The binder covers a largely hydrophobic surface on a STAS domain-containing protein from Lactobacillales. This surface runs from the target's N-terminal helix, across loops bearing phenylalanines and a tryptophan, to a more polar edge.

Target sequence: MLLSIFVFIAKVSKLKFNKANETIYISGQLFFASANSLIEYFEKQDPQENIMIDLSHVHIWDESGIDALFATLNILDTKYHSYKIVGLQTTNMKLKAKIDSINSL

The starting design is a 70-residue minibinder that meets this surface with two helices and the loop between them.

Starting sequence: SLLDKADLKFVVDPFKIIYPLVKAEIEKTLSPKETKVLLYQLKDIMVKEQSKSFGLDPVVVDREFSKIVN

Computed backbone of the complex, before any changes:
Amino acid sequence: MLLSIFVFIAKVSKLKFNKANETIYISGQLFFASANSLIEYFEKQDPQENIMIDLSHVHIWDESGIDALFATLNILDTKYHSYKIVGLQTTNMKLKAKIDSINSL
Amino acid sequence: SLLDKADLKFVVDPFKIIYPLVKAEIEKTLSPKETKVLLYQLKDIMVKEQSKSFGLDPVVVDREFSKIVN
Repeated sequence: MLLSIFVFIAKVSKLKFNKANETIYISGQLFFASANSLIEYFEKQDPQENIMIDLSHVHIWDESGIDALFATLNILDTKYHSYKIVGLQTTNMKLKAKIDSINSL
Repeated sequence: SLLDKADLKFVVDPFKIIYPLVKAEIEKTLSPKETKVLLYQLKDIMVKEQSKSFGLDPVVVDREFSKIVN
């Protein structure tokens, strides 16, 4: 039973990725349990010219989720000539200040 | 304060979403007794992670999460 609770948390916490044309649609809950899957997804992407990243169905719950977003921006800088991030929102005022600059990129 | 209440709501709301999903997944596999043990472990993990993220007293967070578990 050493893997018990983390296995169940990971199973229900997976982010979903759907790439269509030059847009990646991401959905799900972004927090400590799913943060690495965001980073790993973009680390595995081949470089290409342009990409749009639609986060309108992503919900961020904690600082680990925010940290994963900023780590992802560093990866995007190495993978794409240009990228645009749309739809990121939060109702938490501490997190909102950190992510407002992301939506303006 | 209003900021403390907003931060507390922000940590409680994710737990309200995750708890029933994890509970349903565990119940597919494990007995009611084993399920109860694992759900208290889930609470303890999320109390620790969420209280650190927002600088909240883990005793206060634990009390709010316990209302959801019980």

All structures and outcomes here are computational predictions, with nothing measured in a laboratory. Each mutant is made from, and compared with, the best design so far, called the current lead. Edits always refer to binder residues.

Problem: What does Leu30Val do in the loop between the binder's helices?

Solution: Predicted binding stays about the same. Leu30 rests against target Met1 and Phe8, whereas the shorter valine only grazes target Leu3. The leucine's contacts appear dispensable, and the starting design remains the current lead.

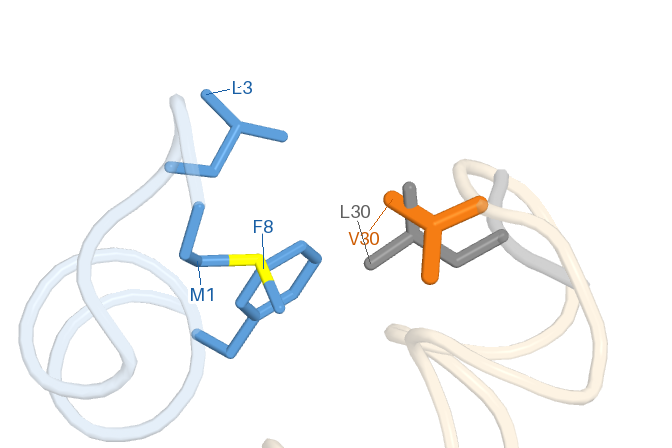
Leu30Val is shown with target Met1, Leu3 and Phe8, with the old side chain in gray, the new one in orange and target residues in blue. The close-ups each come from a single predicted structure, whose polar contacts are dashed; only those that persist from model to model count as bonds in the text.

Problem: How does Phe10Tyr, which adds a hydroxyl group in the first helix, affect binding?

Solution: Little change is predicted, and the edit is not kept. Phe10 touches target Trp61, Asn92 and Leu95. Tyrosine gives up Leu95 but hydrogen bonds to target Thr90, while binder Asp13 comes against Trp61. The gains and the loss may cancel.

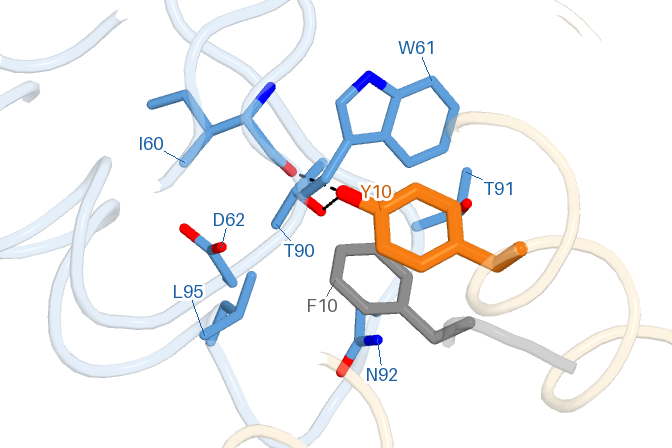
Phe10Tyr is shown among target Trp61, Thr90, Asn92 and Leu95.

Problem: What follows from Leu38His in the second helix?

Solution: The mutant is expected to bind about as well as the current lead, which stays in place. Like leucine, histidine lies against target Ile5 and Phe8, and it adds a hydrogen bond to the backbone of target Leu3. Binder Gln41 also reaches Ile5. The ring seems an adequate substitute despite its polarity.

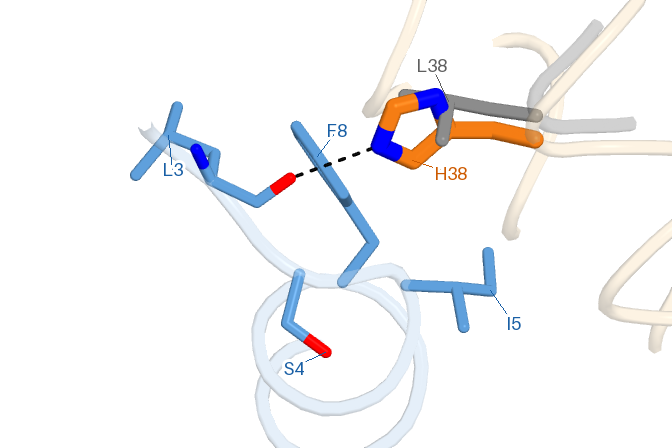
Leu38His is shown beside target Leu3, Ile5 and Phe8.

Problem: What happens with Val22Ile/Met46Val, one edit in each helix?

Solution: The pair is predicted to diminish binding greatly and is discarded. Val22 originally touches target Ile9, and Met46 touches target Phe32, but the mutant cannot be placed reliably on the target. Crowding at position 22 and lost reach at position 46 are both plausible, and their effects cannot be separated.

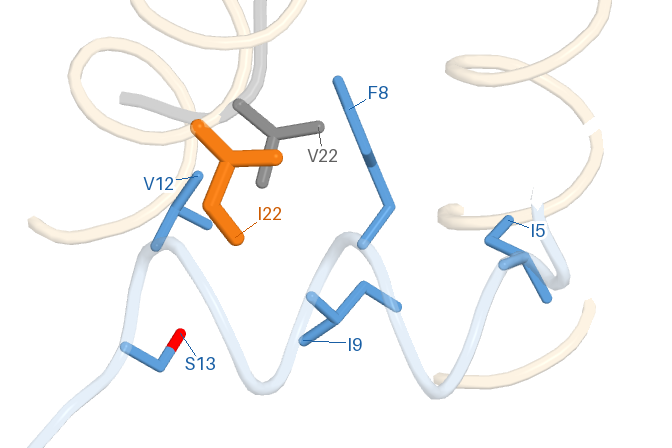
Val22Ile is shown with target Ile5, Phe8, Ile9 and Val12.

Problem: How does the second helix respond to Glu49Lys/Gln50Met?

Solution: Modelled binding is essentially unchanged, so neither edit is kept. Position 49 stays against target Phe32 despite the charge reversal, suggesting that its aliphatic stem supplies the contact. Met50 settles onto target Trp61, which glutamine only brushed. Among other shifts, binder Phe10 loses target Trp61 and Leu95, perhaps offsetting that gain.

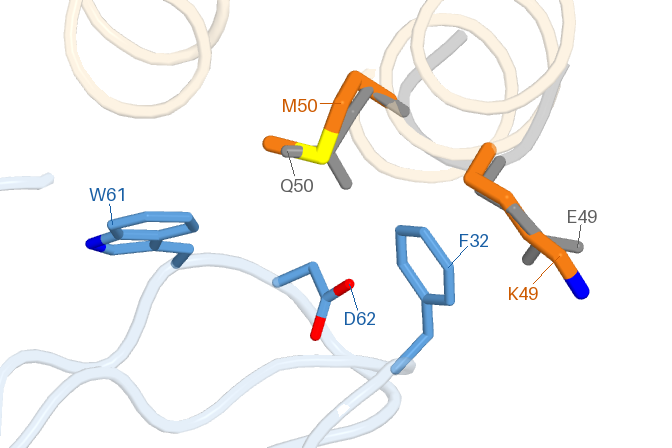
Glu49Lys/Gln50Met is shown with target Phe32, Trp61 and Asp62.

Problem: What comes of Ile18Leu, an exchange of isomers in the first helix?

Solution: It is predicted to boost binding, and this mutant becomes the current lead. Isoleucine contacts target Phe31, while leucine reaches both Phe31 and Trp61. Moving the branch point farther from the backbone probably lets the same hydrophobic volume bridge aromatic residues from two target loops.

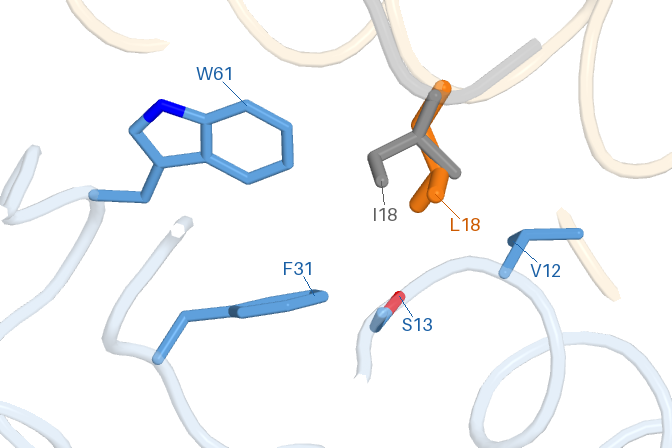
Ile18Leu is shown with target Val12, Phe31 and Trp61.

Problem: What is the effect of Thr29Val at the end of the first helix?

Solution: Binding is predicted to diminish, so threonine stays. Valine makes fuller contact with target Phe8, which threonine only skims, but the distant hydrogen bond from binder Asp7 to target Asn92 disappears. A local gain in packing may come at the cost of how the whole binder sits.

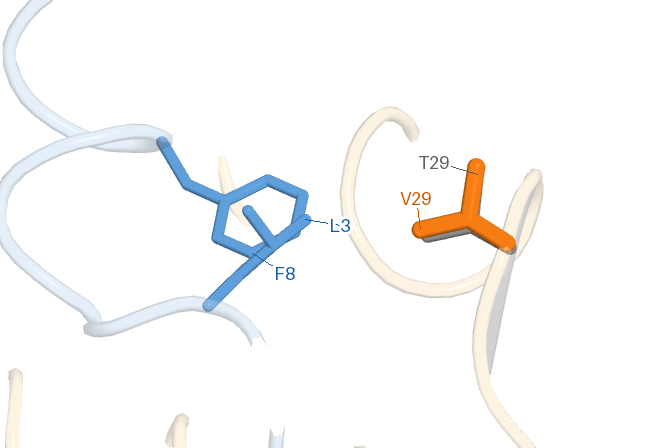
Thr29Val is shown near target Leu3 and Phe8.

Problem: How does Met46Phe, which places a ring in the second helix, fare?

Solution: It sharply diminishes predicted binding and is dropped. Methionine touches target Phe32, and phenylalanine touches both Phe31 and Phe32, yet binder Asp7 again loses its bond to target Asn92. The rigid ring may displace the binder where a flexible methionine can adapt.

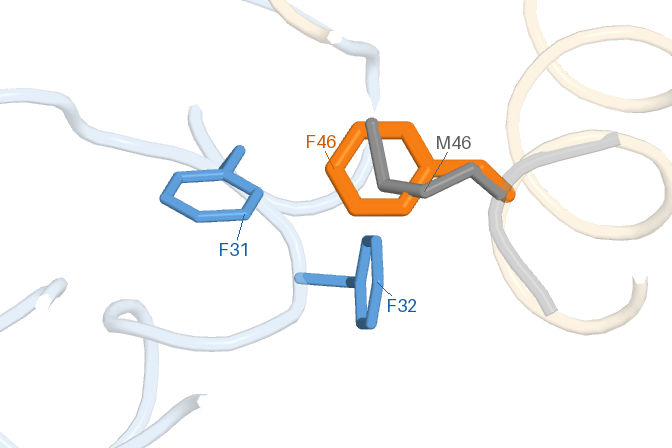
Met46Phe is shown beside target Phe31 and Phe32.

Problem: What does Asp4Glu do near the start of the first helix?

Solution: The edit is predicted to boost binding and joins Ile18Leu in the current lead. Neither residue makes a lasting contact with the target, so the contacts do not explain the result. Glutamate generally favors helices more than aspartate does, which might contribute.

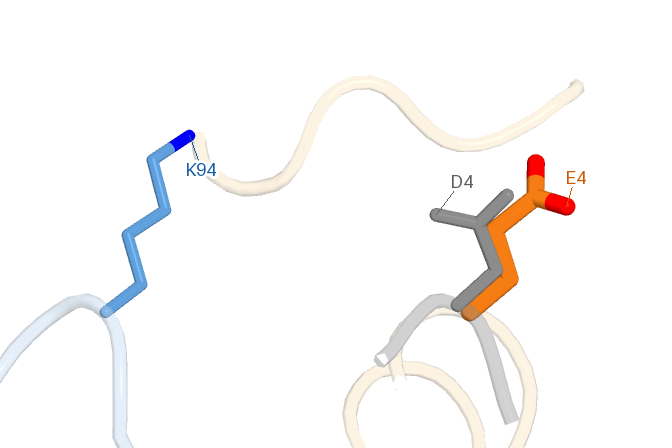
Asp4Glu is shown with target Lys94.

Problem: What happens when Leu38Gln puts an amide in the second helix?

Solution: Predicted binding is greatly diminished, and leucine is retained. Glutamine hydrogen bonds to the backbone of target Ile5 but gives up leucine's packing against Ile5 and Phe8. The bond between binder Asp7 and target Asn92 also goes. Histidine preserved that packing and was tolerated, so covering this patch seems to matter more than gaining a hydrogen bond.

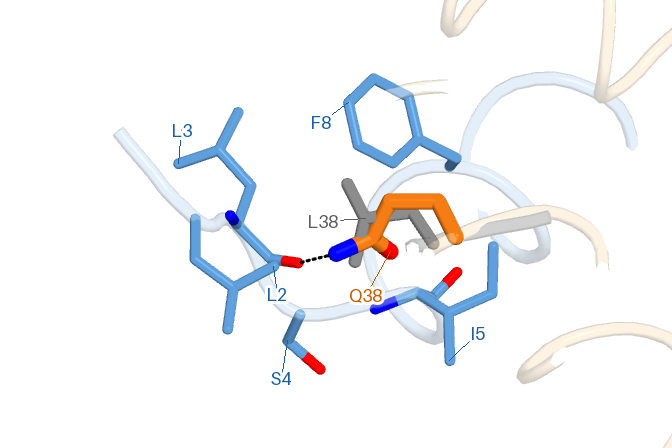
Leu38Gln is shown with target Ser4, Ile5 and Phe8.

Problem: How does Phe10Ser in the first helix change binding?

Solution: This edit is predicted to diminish binding severely and is rejected. Phenylalanine spans target Trp61, Asn92 and Leu95, whereas serine scarcely reaches Thr91 and Asn92. Binder Asp7 loses its hydrogen bond too. Since tyrosine was tolerated, the likely cause is the missing bulk of the ring.

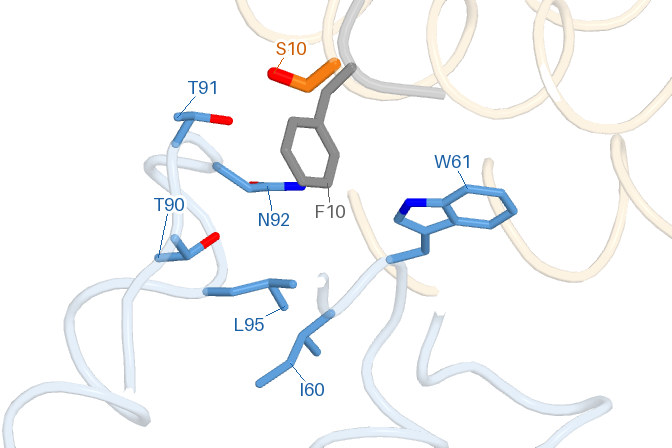
Phe10Ser is shown among target Trp61, Thr91, Asn92 and Leu95.

Problem: What results from Leu38Met/Phe54Tyr, both in the second helix?

Solution: Together they greatly diminish modelled binding, and neither is carried forward. Met38 keeps target Ile5 and Phe8 and adds Ser4. Tyr54 hydrogen bonds to target Asn92 but loses phenylalanine's contacts with Asp62 and Leu95. Binder Asp7 no longer bonds to Asn92, and binder Phe10 leaves target Trp61 and Leu95. This rearrangement may explain the loss, though it cannot be assigned to either edit.

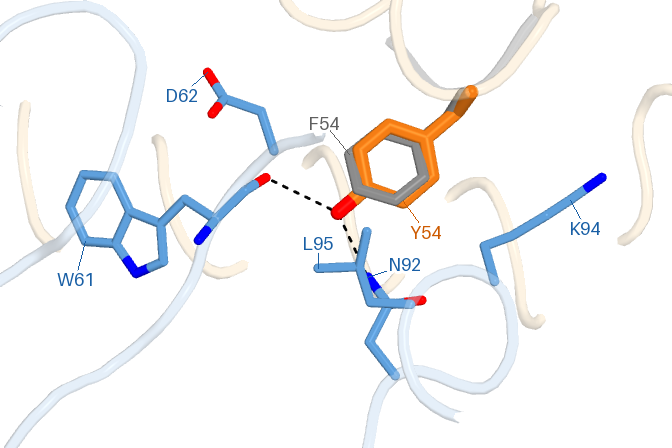
Phe54Tyr is shown with target Asp62, Asn92 and Leu95.

Problem: What does Leu30Trp do in the connecting loop?

Solution: Tryptophan is predicted to diminish binding by a wide margin, so the current lead stands. It keeps leucine's contact with target Phe8 and adds Met1. Far away, however, binder Phe10 loses target Trp61 and Leu95, and binder Asp7 loses its bond to target Asn92. As the smaller valine was tolerated, extra bulk here may lever the binder out of position.

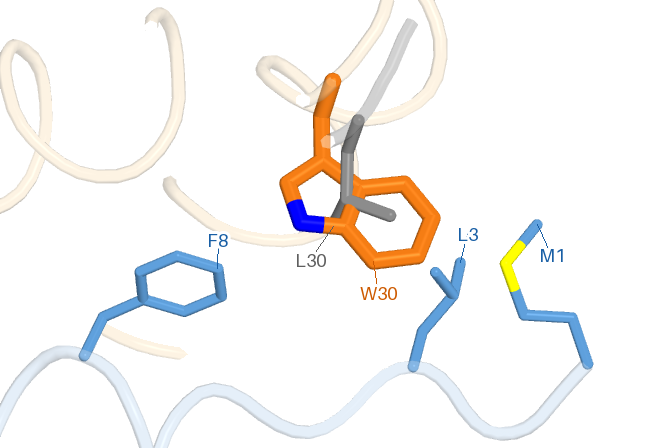
Leu30Trp is shown beside target Met1, Leu3 and Phe8.

Problem: How does Pro14Asn/Leu21Lys in the first helix affect the design?

Solution: A boost in binding is predicted, and both edits enter the current lead. Asn14 lies against target Trp61, as proline did, and adds a hydrogen bond to it. Lys21 preserves leucine's contact with target Val12. The new bond and the removal of a proline from a helix are plausible reasons, but neither edit is tested alone.

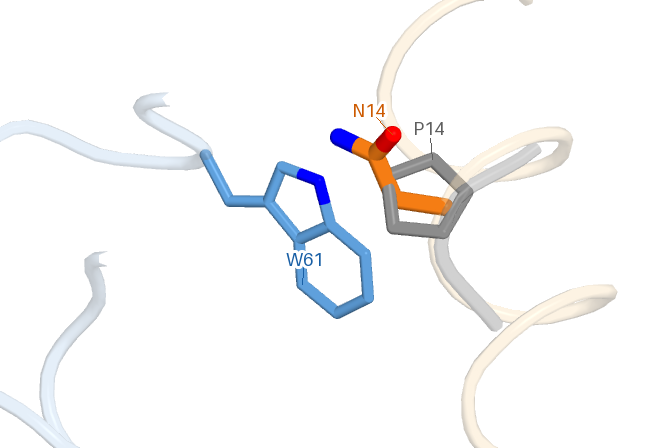
Pro14Asn is shown with target Trp61.

Problem: What does Phe54Tyr do by itself in the second helix?

Solution: Predicted binding holds level, and phenylalanine stays. Tyrosine keeps target Asp62, trades Leu95 for Lys94 and hydrogen bonds to the backbone of target Trp61. This casts some suspicion on Leu38Met in the earlier pair, although the current lead has changed since then and the tyrosine sits differently.

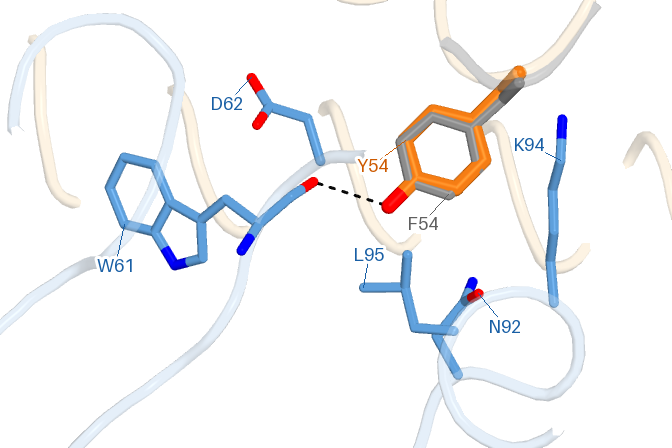
Phe54Tyr is shown among target Trp61, Asp62, Lys94 and Leu95.

Problem: What comes of Leu30Val/Phe54Trp, in the loop and the second helix?

Solution: No appreciable change in binding is predicted, and the pair is set aside. Val30 loses leucine's contact with target Phe8, which binder Thr29 now touches. Trp54 retains target Asp62 and Leu95, adds Asn92 and Lys94, and hydrogen bonds to the backbone of target Trp61. There appears to be room for a larger ring, with no evident benefit in this pairing.

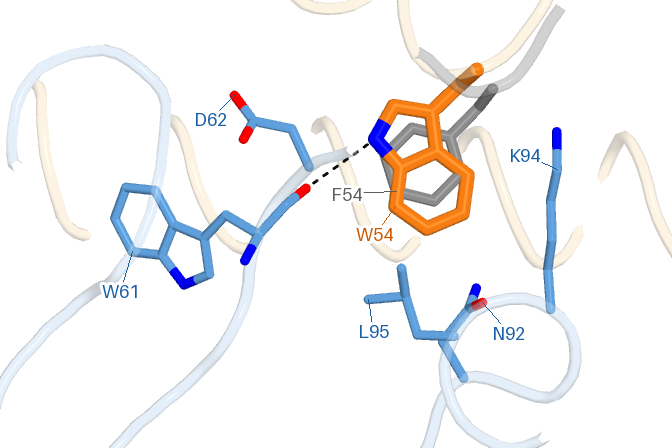
Phe54Trp is shown with target Trp61, Asp62, Asn92, Lys94 and Leu95.

Problem: What is the effect of Leu18Gly in the middle of the first helix?

Solution: Binding is predicted to diminish drastically, so leucine remains. Glycine has no side chain to bridge target Phe31 and Trp61, and no dependable arrangement of the complex emerges. An empty space in the interface and a more flexible helix could both contribute.

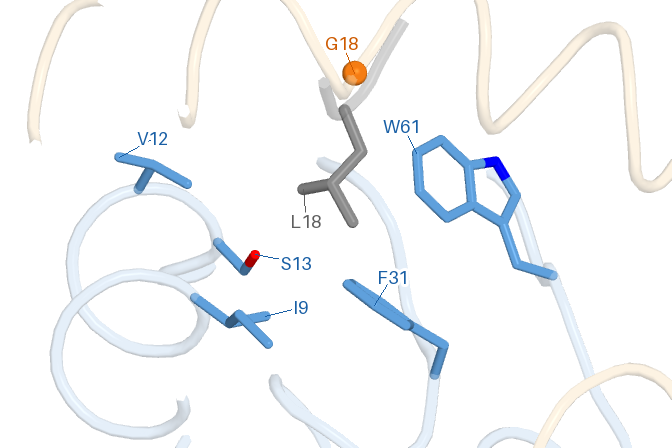
Leu18Gly is laid onto the earlier design's pose, with target Val12, Phe31 and Trp61.

Problem: How does Asn14Ile/Glu34Phe, with one edit in each helix, fare?

Solution: The combination is predicted to diminish binding heavily and is not adopted. In the current lead, Asn14 touches and hydrogen bonds to target Trp61, while Glu34 has no persistent target contact. The mutant's placement is too uncertain to give new contacts. An isoleucine side chain cannot make that hydrogen bond, but either edit could be responsible.

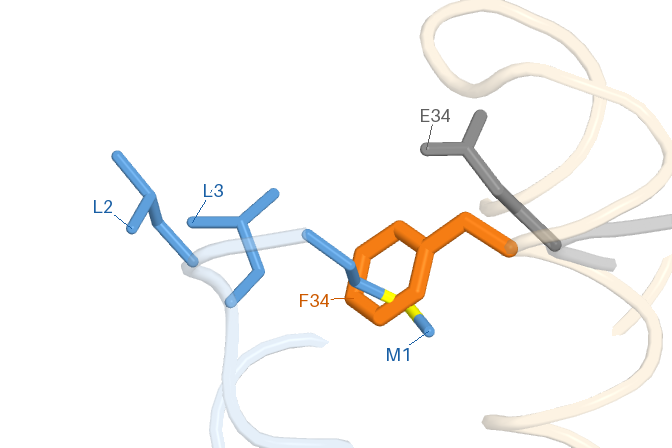
Glu34Phe is laid onto the earlier design's pose, with target Met1, Leu2 and Leu3.

The best design overall carries Asp4Glu/Pro14Asn/Ile18Leu/Leu21Lys. It is predicted to bind far better than the starting design, and its interface is modelled with confidence.

Final sequence: SLLEKADLKFVVDNFKILYPKVKAEIEKTLSPKETKVLLYQLKDIMVKEQSKSFGLDPVVVDREFSKIVN

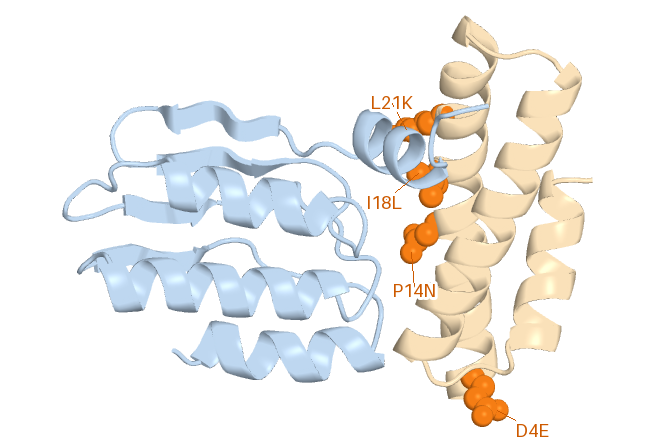
The whole final complex is shown with the target in pale blue, the binder in pale orange and the side chains that differ from the start as orange spheres.

The predictions favor a binder that surrounds target Trp61 and reaches the neighboring Phe31. On the binder, that means an aromatic ring at position 10 and leucine at 18, since a very small residue at either is costly. Asparagine at 14, which hydrogen bonds to Trp61, is favored in combination with lysine at 21. Glutamate at 4 is also favored, without any steady contact.

Along the target's N-terminal helix, the predictions favor leucine or histidine at binder position 38 to cover target Ile5 and Phe8. They also support keeping binder Val22 against target Ile9, the flexible Met46 against target Phe31 and Phe32, and threonine at binder position 29. There is more freedom at binder position 54, where other aromatic rings can be tolerated, and at 30, which accepts leucine or valine.

The changes to avoid are large rings at binder positions 30 and 46, and polar substitutions that give up hydrophobic packing. An added contact is best judged across the whole interface. Every mutant with weaker predicted binding that can still be placed on the target loses the hydrogen bond from binder Asp7 to target Asn92. Asp7 itself is never edited, so this bond may be either a cause or a sign of good seating, but the predictions favor designs that preserve it.